# A nanobody against a DUF5615 domain-containing protein

The site on this DUF5615 domain-containing protein, from the Microgenomates group, mixes greasy and charged chemistry. Leucines and a valine lie among lysines, aspartates and a glutamine, beside a loop with exposed backbone. A binder has to cover the hydrocarbon without leaving the polar groups buried and unpaired.

Target sequence: MSPHQDRFKLLLDEMLPKRDKFPILNKLHNLKHIVHDVKGSGLKDEDVVLLAKKQKRILISKNDKHMIDLCNINKVQLICITETMREEEIDKKIVAMLSRRLPNKSIFKISHSPRK

Starting nanobody: QVKLEESGGGSVQAGGSLRLSCAASGHTFSNTIMGWFRQVPGKEREGVARIDIDDGDTWYADSVRDRFTISQDNAKNTVYLQMNSLKLEDTAIYYCTLLLIGTDGDIGVLRVWGQGTQVTVSS

Modelled complex:
């Protein structure tokens, strides 16, 4: 039993860069990318969500409405990136979110910091 | 190699019932989700129902909820779709499908489709 931060299983959607572009997240957690780290072809959004469900992975995606609906239906946790952000900012914000106690809900939204 | 054998389709009067069967054969029947999609010619396939073989969790499209029931017989590696109170709009080709998902560090995903079976509902 670890008294420290949990390691999460995460899955990057096809519209996001491969895991090498998120070095802090990739070091601290079990990060995979649906295109680069999963063997399969012809996968639809529903298949990606079901993969995340079976492997108990938090899905990371830019597909806002459709992906949110699928994740809610299938009880899959989703980190939704709703705005264009640089890879470094995505990396840091997701790491920071996962370092806190996550509430018991399905959808978490990440955007750039307003008016820093 | 995983194969799906479908049966149970056919013609029925509106308000009637049909039961579809789909037997899976191959190397594995764990870490799978089985179910049905249906397709009206000229339209995309739409999901109808699915069941997680490991924990029995089910899902149904809103259009068939309370009329269709998916179930499994793990001893026979078979899933069933009981279709009651059939409507004209249920007319379609029904495809059994299986999603295999790898475990324990092996992330492989395979979608397998059956040959399809015609369901025709007439008034």
């Amino acid at each position: 039993m670890s008294p420290h931060q949990d390691r999460f299983k995460l899955l990057l959607d096809e519209m996001l860069p491969k895991r090498d572009k998120f070095p802090i997240l990739n070091k601290l957690h079990n990060l995979k990318h649906i295109v680069h780290d999963v063997k399969g072809s012809g996968l639809k959004d529903e298949d990606v969500v079901l993969l995340a469900k079976k492997q108990k992975r938090i899905l990371i995606s830019k597909n806002d409405k459709h992906m949110i609906d699928l994740c809610n239906i299938n009880k899959v946790q989703l980190i939704c990136i709703t705005e264009t952000m640089r890879e470094e900012e995505i990396d840091k914000k997701i790491v920071a979110m996962l370092s806190r106690r996550l509430p018991n809900k399905s959808i978490f939204k990440i955007s750039h910091s307003p008016r820093k | 190699q995983v194969k799906l054998e479908e049966s149970g389709g056919g013609s029925v009067q509106a308000g009637g019932s049909l039961r579809l069967s789909c037997a899976a054969s191959g190397h594995t029947f764990s870490n799978t989700i089985m179910g049905w999609f249906r397709q009206v010619p000229g339209k995309e396939r739409e999901g109808v129902a699915r069941i997680d073989i490991d924990d029995g969790d089910t899902w149904y499209a809103d259009s068939v909820r309370d009329r269709f029931t998916i179930s499994q017989d793990n001893a026979k590696n078979t899933v069933y779709l009981q279709m009651n109170s059939l409507k004209l709009e249920d007319t379609a080709i029904y495809y059994c499908t299986l999603l295999l998902i790898g475990t324990d560090g092996d992330i492989g995903v395979l979608r397998v489709w059956g040959q399809g079976t015609q369901v025709t509902v007439s008034s």

Residues are numbered sequentially along each chain, not by an antibody scheme. All structures and changes in binding here are computer predictions, with no laboratory measurement behind them.

In the starting model, the nanobody's CDR2 aspartates pair with the target's Lys53 and Lys54. In CDR3, Leu99, Ile101, Ile107 and Val109 cover a patch that includes the target's Val38, Leu43, Leu50 and Leu51, while Arg111 pairs with the target's Asp47. Each design mutates the best nanobody so far, called the parent, and is compared with it.

## CDR3 around the target's Leu51

The first design combines I101N and V109M, and comes out behind in the prediction. Asn101 hydrogen-bonds to the target's Gln55 but gives up the isoleucine's contacts with Leu51 and Lys54. Met109 keeps the backbone pairing with the target's Lys39 but loses Val38. Reduced nonpolar cover at either position could be responsible.

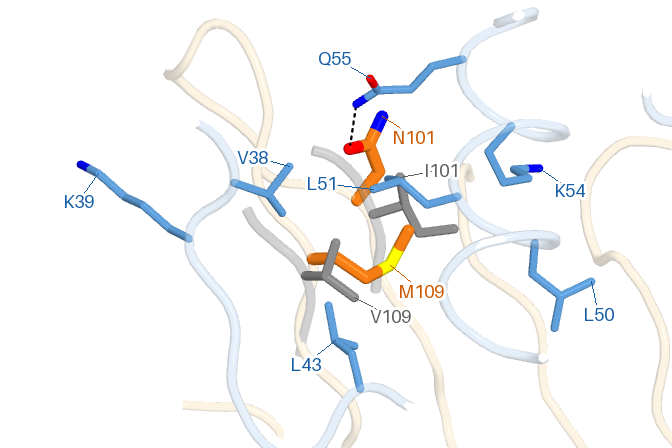
I101N and V109M near the target's Val38, Leu43, Leu51 and Gln55, with old side chains gray, new ones orange and target residues blue. Each close-up shows one of several predicted models, with close polar atoms joined by dashes; only those that persist from model to model count as bonds in the text.

With D106G and V109H, predicted affinity falls. The parent's Asp106 only grazes the target's Gln55, whereas Val109 rests against Val38, Leu43 and Leu51. A polar ring may suit that spot poorly, and glycine may loosen CDR3, but the mutant cannot be placed reliably enough to tell.

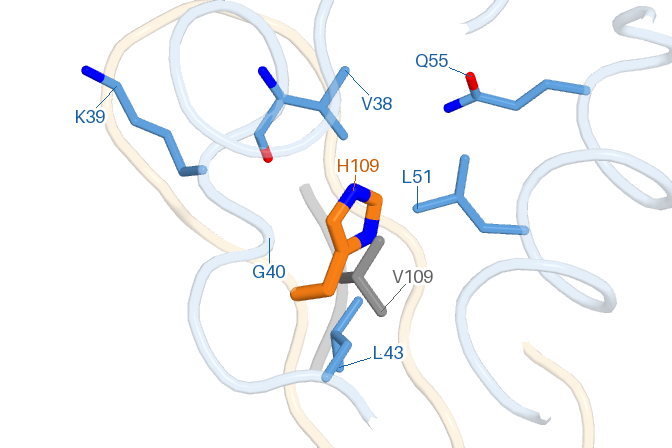
V109H beside the target's Val38, Lys39, Leu43 and Leu51.

I101V alone leaves predicted affinity about level. Valine reaches the same target residues, Leu51, Lys54 and Gln55, so isoleucine's extra carbon appears dispensable. The starting nanobody remains the parent.

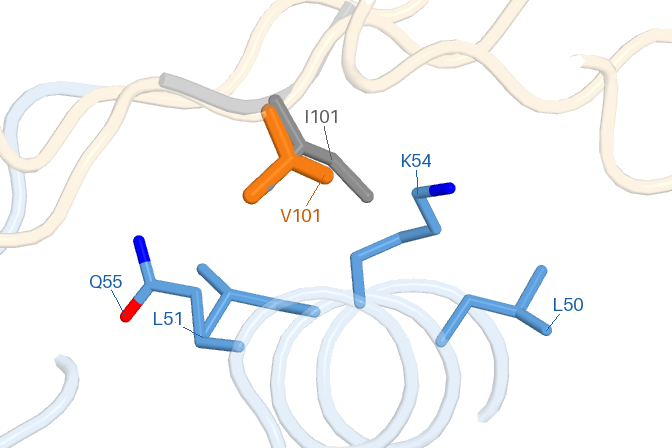
I101V among the target's Leu50, Leu51, Lys54 and Gln55.

## The helical face and its charged rim

Pairing R50E with I101N is expected to reduce affinity sharply, and the model finds no dependable binding mode. The parent's Arg50 lies against the target's Leu50 and hydrogen-bonds to Asn74. Glutamate is shorter and opposite in charge, so it may compound the loss of a nonpolar side chain at 101.

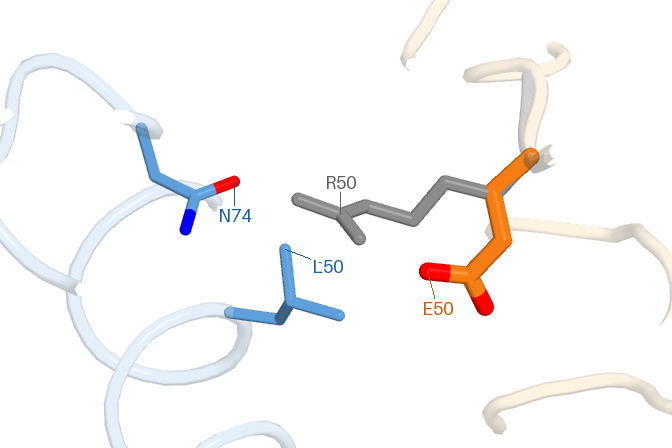
R50E near the target's Leu50 and Asn74, with the variant laid onto the earlier design's pose.

The design carrying I101F and R111L lands far behind in the prediction, also with an uncertain placement. Leucine cannot replace Arg111's salt bridge to the target's Asp47, and phenylalanine may crowd the space beside Leu51 and Lys54. Their effects cannot be separated.

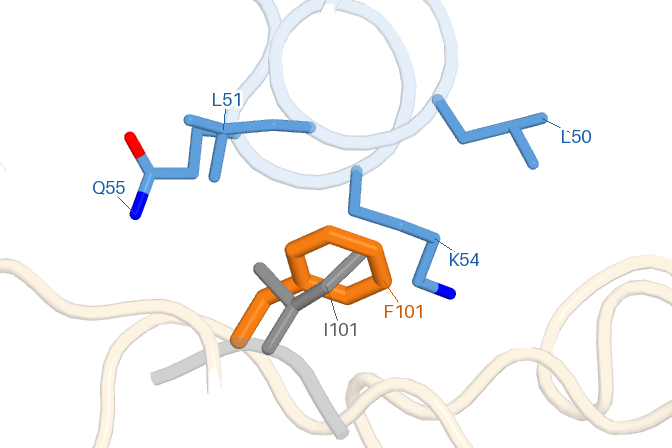
I101F beside the target's Leu50, Leu51, Lys54 and Gln55.

L99F with R111S brings a steep fall in predicted affinity. Both parent residues touch the target's Asp47, and Leu99 also meets Leu50. With no trustworthy model of the mutant complex, the missing positive charge and the added ring are both suspects.

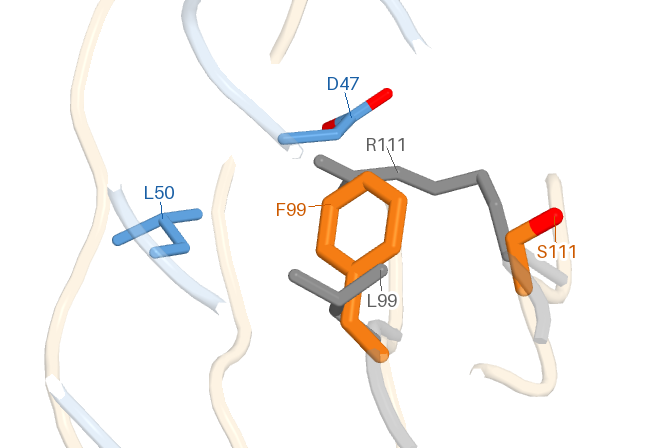
L99F and R111S near the target's Asp47 and Leu50.

G105D together with R111K comes out ahead in the prediction, and this design becomes the parent. Lys111 preserves the salt bridge to the target's Asp47 and also lies snugly against it. Asp105, like the glycine, has no lasting contact with the target, though it could affect loop shape or add attraction to this lysine-rich surface. Neither mutation can be credited alone.

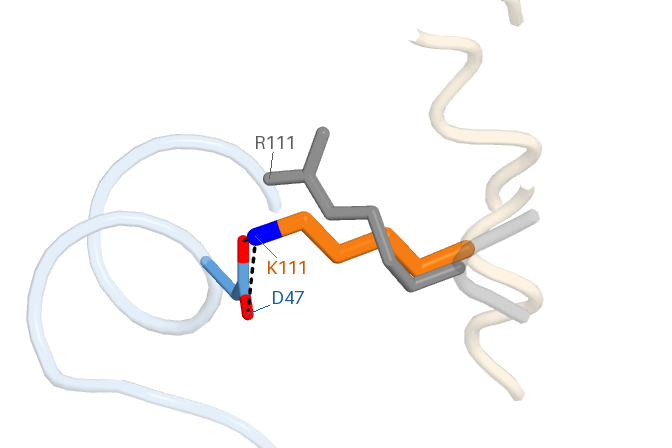
R111K facing the target's Asp47.

K111F by itself is expected to reduce affinity greatly, and the complex is no longer modelled with confidence. Phenylalanine offers the target's Asp47 no countercharge. Since the leucine and serine designs also fare badly, position 111 very likely needs a cation.

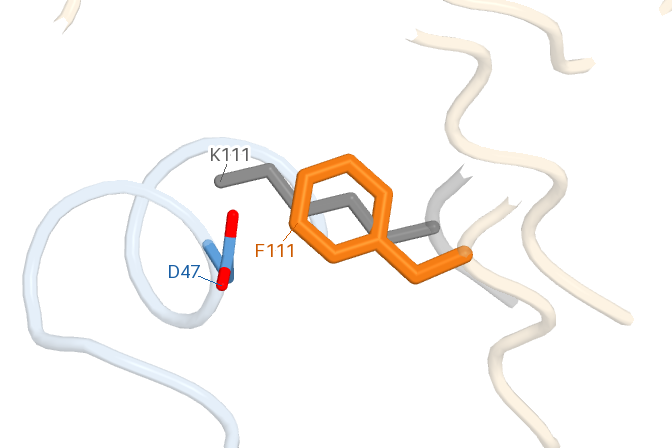
K111F beside the target's Asp47.

Predicted affinity drops with L99A and D104E. Alanine falls short of the target's Leu50, which Leu99 touches. The parent's Asp104 forms salt bridges with the target's Lys9 and Arg57, while the longer glutamate merely leans on Lys9. Either loss could matter, and keeping a charge does not guarantee keeping its pairing.

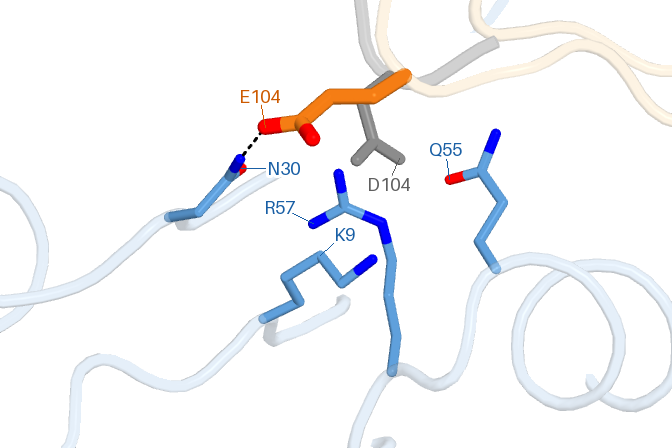
D104E near the target's Lys9, Asn30, Gln55 and Arg57.

## The target's Lys39 loop and neighboring helix

G108V is expected to enhance affinity and is carried forward. Glycine only brushes the target's Val38 and Lys39, whereas valine settles against Lys39, and the nanobody's Ile107 regains a contact with the target's Lys32. A branched side chain may both cover the lysine's hydrocarbon stem and stiffen CDR3. The gain comes even though salt bridges to the target's Lys39, Glu46 and Lys53 disappear.

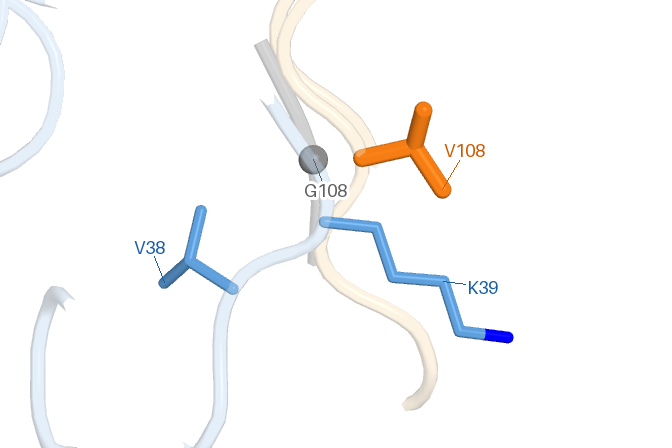
G108V against the target's Val38 and Lys39.

On this parent, I101V makes no clear difference to the prediction. Valine again meets the target's Leu51, Lys54 and Gln55. The nanobody's Asp52 and Asp55 gain salt bridges to the target's Lys53 without evident benefit, and the parent keeps Ile101.

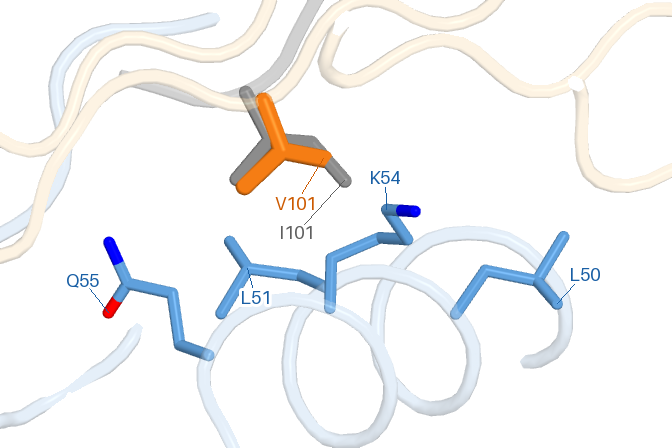
I101V next to the target's Leu51, Lys54 and Gln55.

The same trimming at another position, I107V, comes out behind in the prediction. Valine still touches the target's Lys32, Val38, Leu51 and Gln55 and keeps the backbone pairing with Lys39. The contacts therefore do not explain the loss, although isoleucine may fill the space more completely.

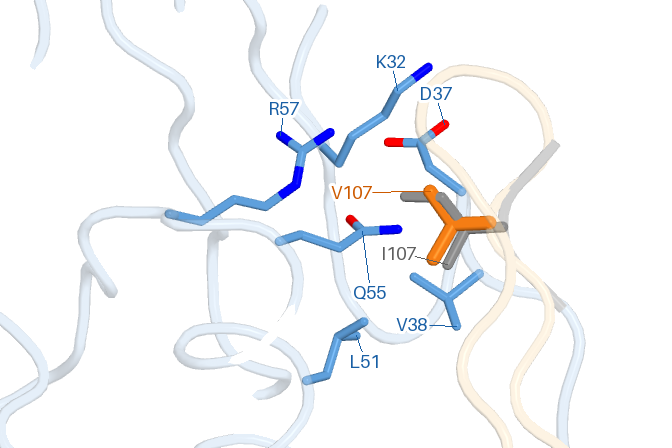
I107V among the target's Lys32, Val38, Leu51 and Gln55.

Combining I101L and V109I is expected to reduce affinity. Leu101 retains the target's Leu51 and Lys54 but loses Gln55, while Ile109 keeps valine's partners with added bulk. Both mutations stay hydrophobic, which points to shape or size at one position or both.

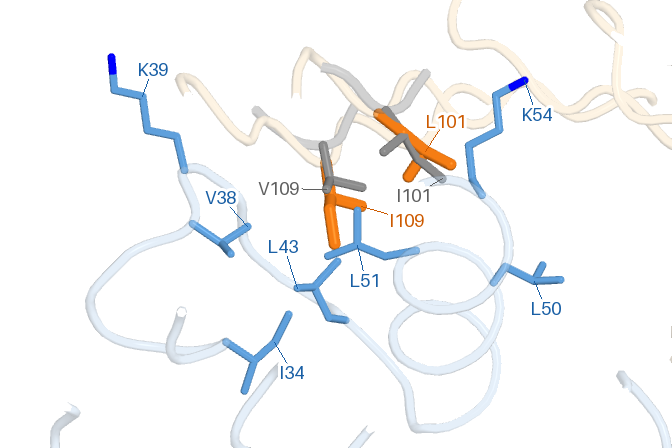
I101L and V109I near the target's Val38, Leu43, Leu51 and Lys54.

For N31Y with L99T, predicted affinity declines. Tyr31 in CDR1 only skims the target's Lys54, as asparagine does. Thr99 loses the leucine's contact with the target's Leu50, echoing the alanine design, although neither shortening is tested alone.

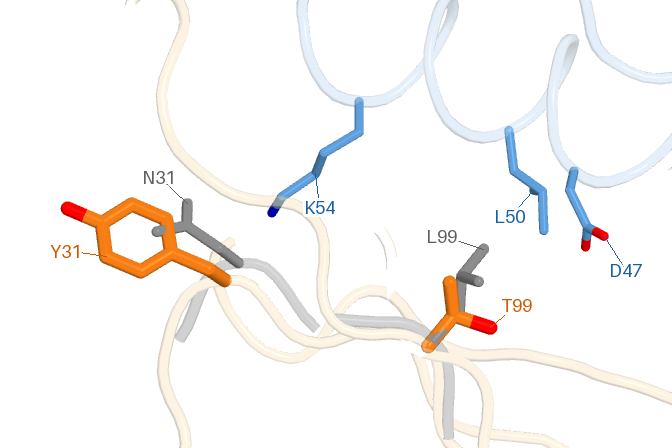
N31Y and L99T near the target's Asp47, Leu50 and Lys54.

## CDR3 across the target's Val38 and Leu43

With I107T and V109G, predicted affinity rises, giving a new parent. Thr107 keeps contact with the target's Lys32, Val38 and Leu51, retains the backbone pairing with Lys39, and hydrogen-bonds to Gln55. Gly109 gives up valine's nonpolar contacts and its own backbone bond to Lys39. Elsewhere, the nanobody's Asp104 gains a backbone hydrogen bond with the target's Lys32, and Asp106 pairs with Lys39 again. Removing a side chain may let CDR3 settle differently, but the two mutations are not separated.

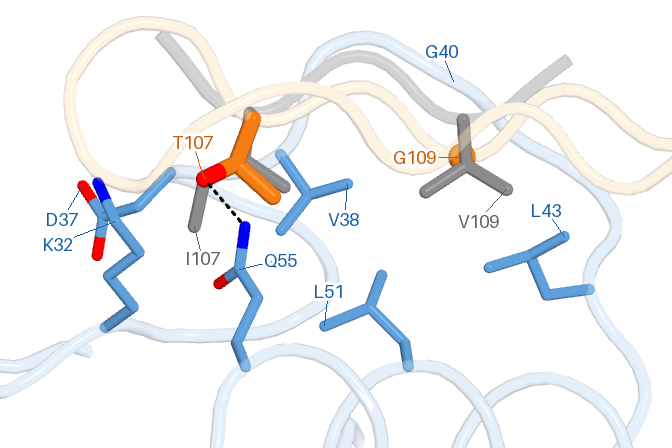
I107T and V109G near the target's Val38, Gly40, Leu43, Leu51 and Gln55.

I101V with the reversion T107I moves ahead in the prediction, and both are kept. Ile107 trades the hydrogen bond to the target's Gln55 for close contact with it, and Val101 keeps the same partners. The nanobody's Asp104 swaps its salt bridge with the target's Arg57 for a backbone hydrogen bond, and Leu99 slips off the target's Leu50. Because I101V is neutral on earlier parents, the restored isoleucine is the likelier contributor, though that is an inference.

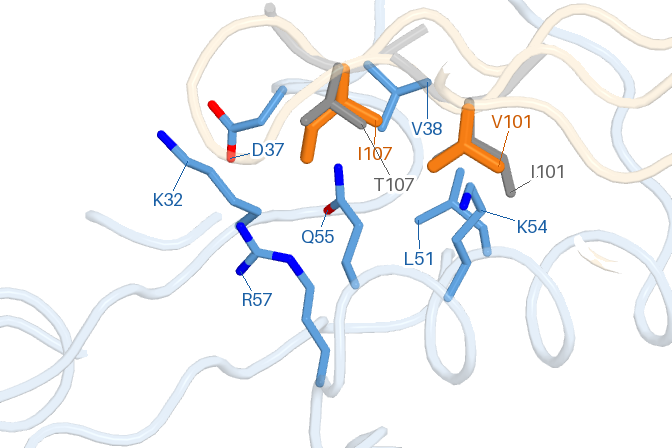
I101V and T107I among the target's Lys32, Val38, Leu51, Lys54 and Gln55.

L99K with G109L sends predicted affinity far down. Lys99 forms a salt bridge with the target's Asp47 and touches Leu50, and Leu109 reaches Leu43 and Asp47. However, the nanobody's Val108 loses its backbone pairing with the target's Gly40, and Arg50 leaves the target's Leu50. Bulk at 109 may push the loop away, or Lys99 may compete with Lys111 for the same carboxylate. The parent stands.

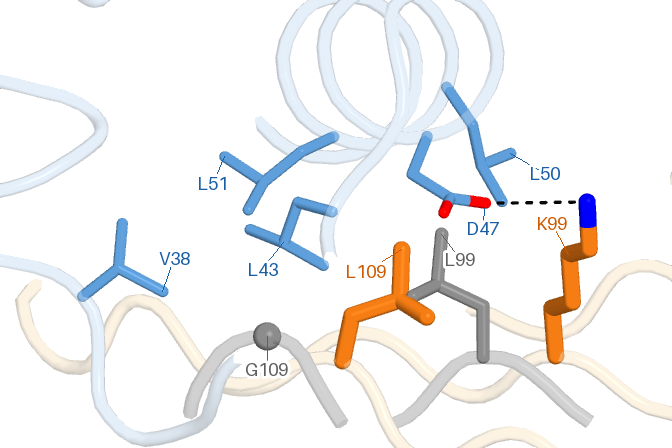
L99K and G109L near the target's Leu43, Asp47, Leu50 and Leu51.

## What the predictions favor at this site

The best design carries I101V, G105D, G108V, V109G and R111K. It comes out far ahead of the start in the prediction, with a confidently modelled interface.

Final nanobody: QVKLEESGGGSVQAGGSLRLSCAASGHTFSNTIMGWFRQVPGKEREGVARIDIDDGDTWYADSVRDRFTISQDNAKNTVYLQMNSLKLEDTAIYYCTLLLVGTDDDIVGLKVWGQGTQVTVSS

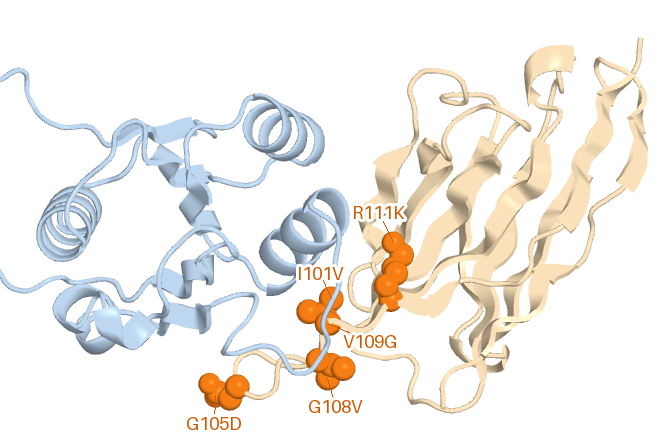
The whole final complex, with the target pale blue, the nanobody pale orange and side chains that differ from the start as orange spheres.

The predictions favor a positive side chain at nanobody position 111, facing the target's Asp47. They favor isoleucine at 107, between the target's Lys32, Val38, Leu51 and Gln55, and valine or isoleucine at 101, against Leu51 and Lys54. Along the target's loop, the backbones of Ile107 and Val108 pair with Lys39 and Gly40. Valine beats glycine at 108, while the best design leaves 109 as glycine.

Around this core, the nanobody's Asp52, Asp54, Asp57, Asp104 and Asp106 meet target lysines, and Ile33 and Arg50 cover the target's Leu50. Most of these are never mutated alone, so their individual worth is uncertain.

The clearest things to avoid are losing the charge at 111 and trimming Ile107 to valine. Designs that replace Leu99, enlarge 109 beyond valine, or put asparagine, leucine or phenylalanine at 101 also fall behind in the prediction, though always with a second mutation present. Extra salt bridges alone are a poor guide to predicted affinity here, and the fit of CDR3 appears to matter more.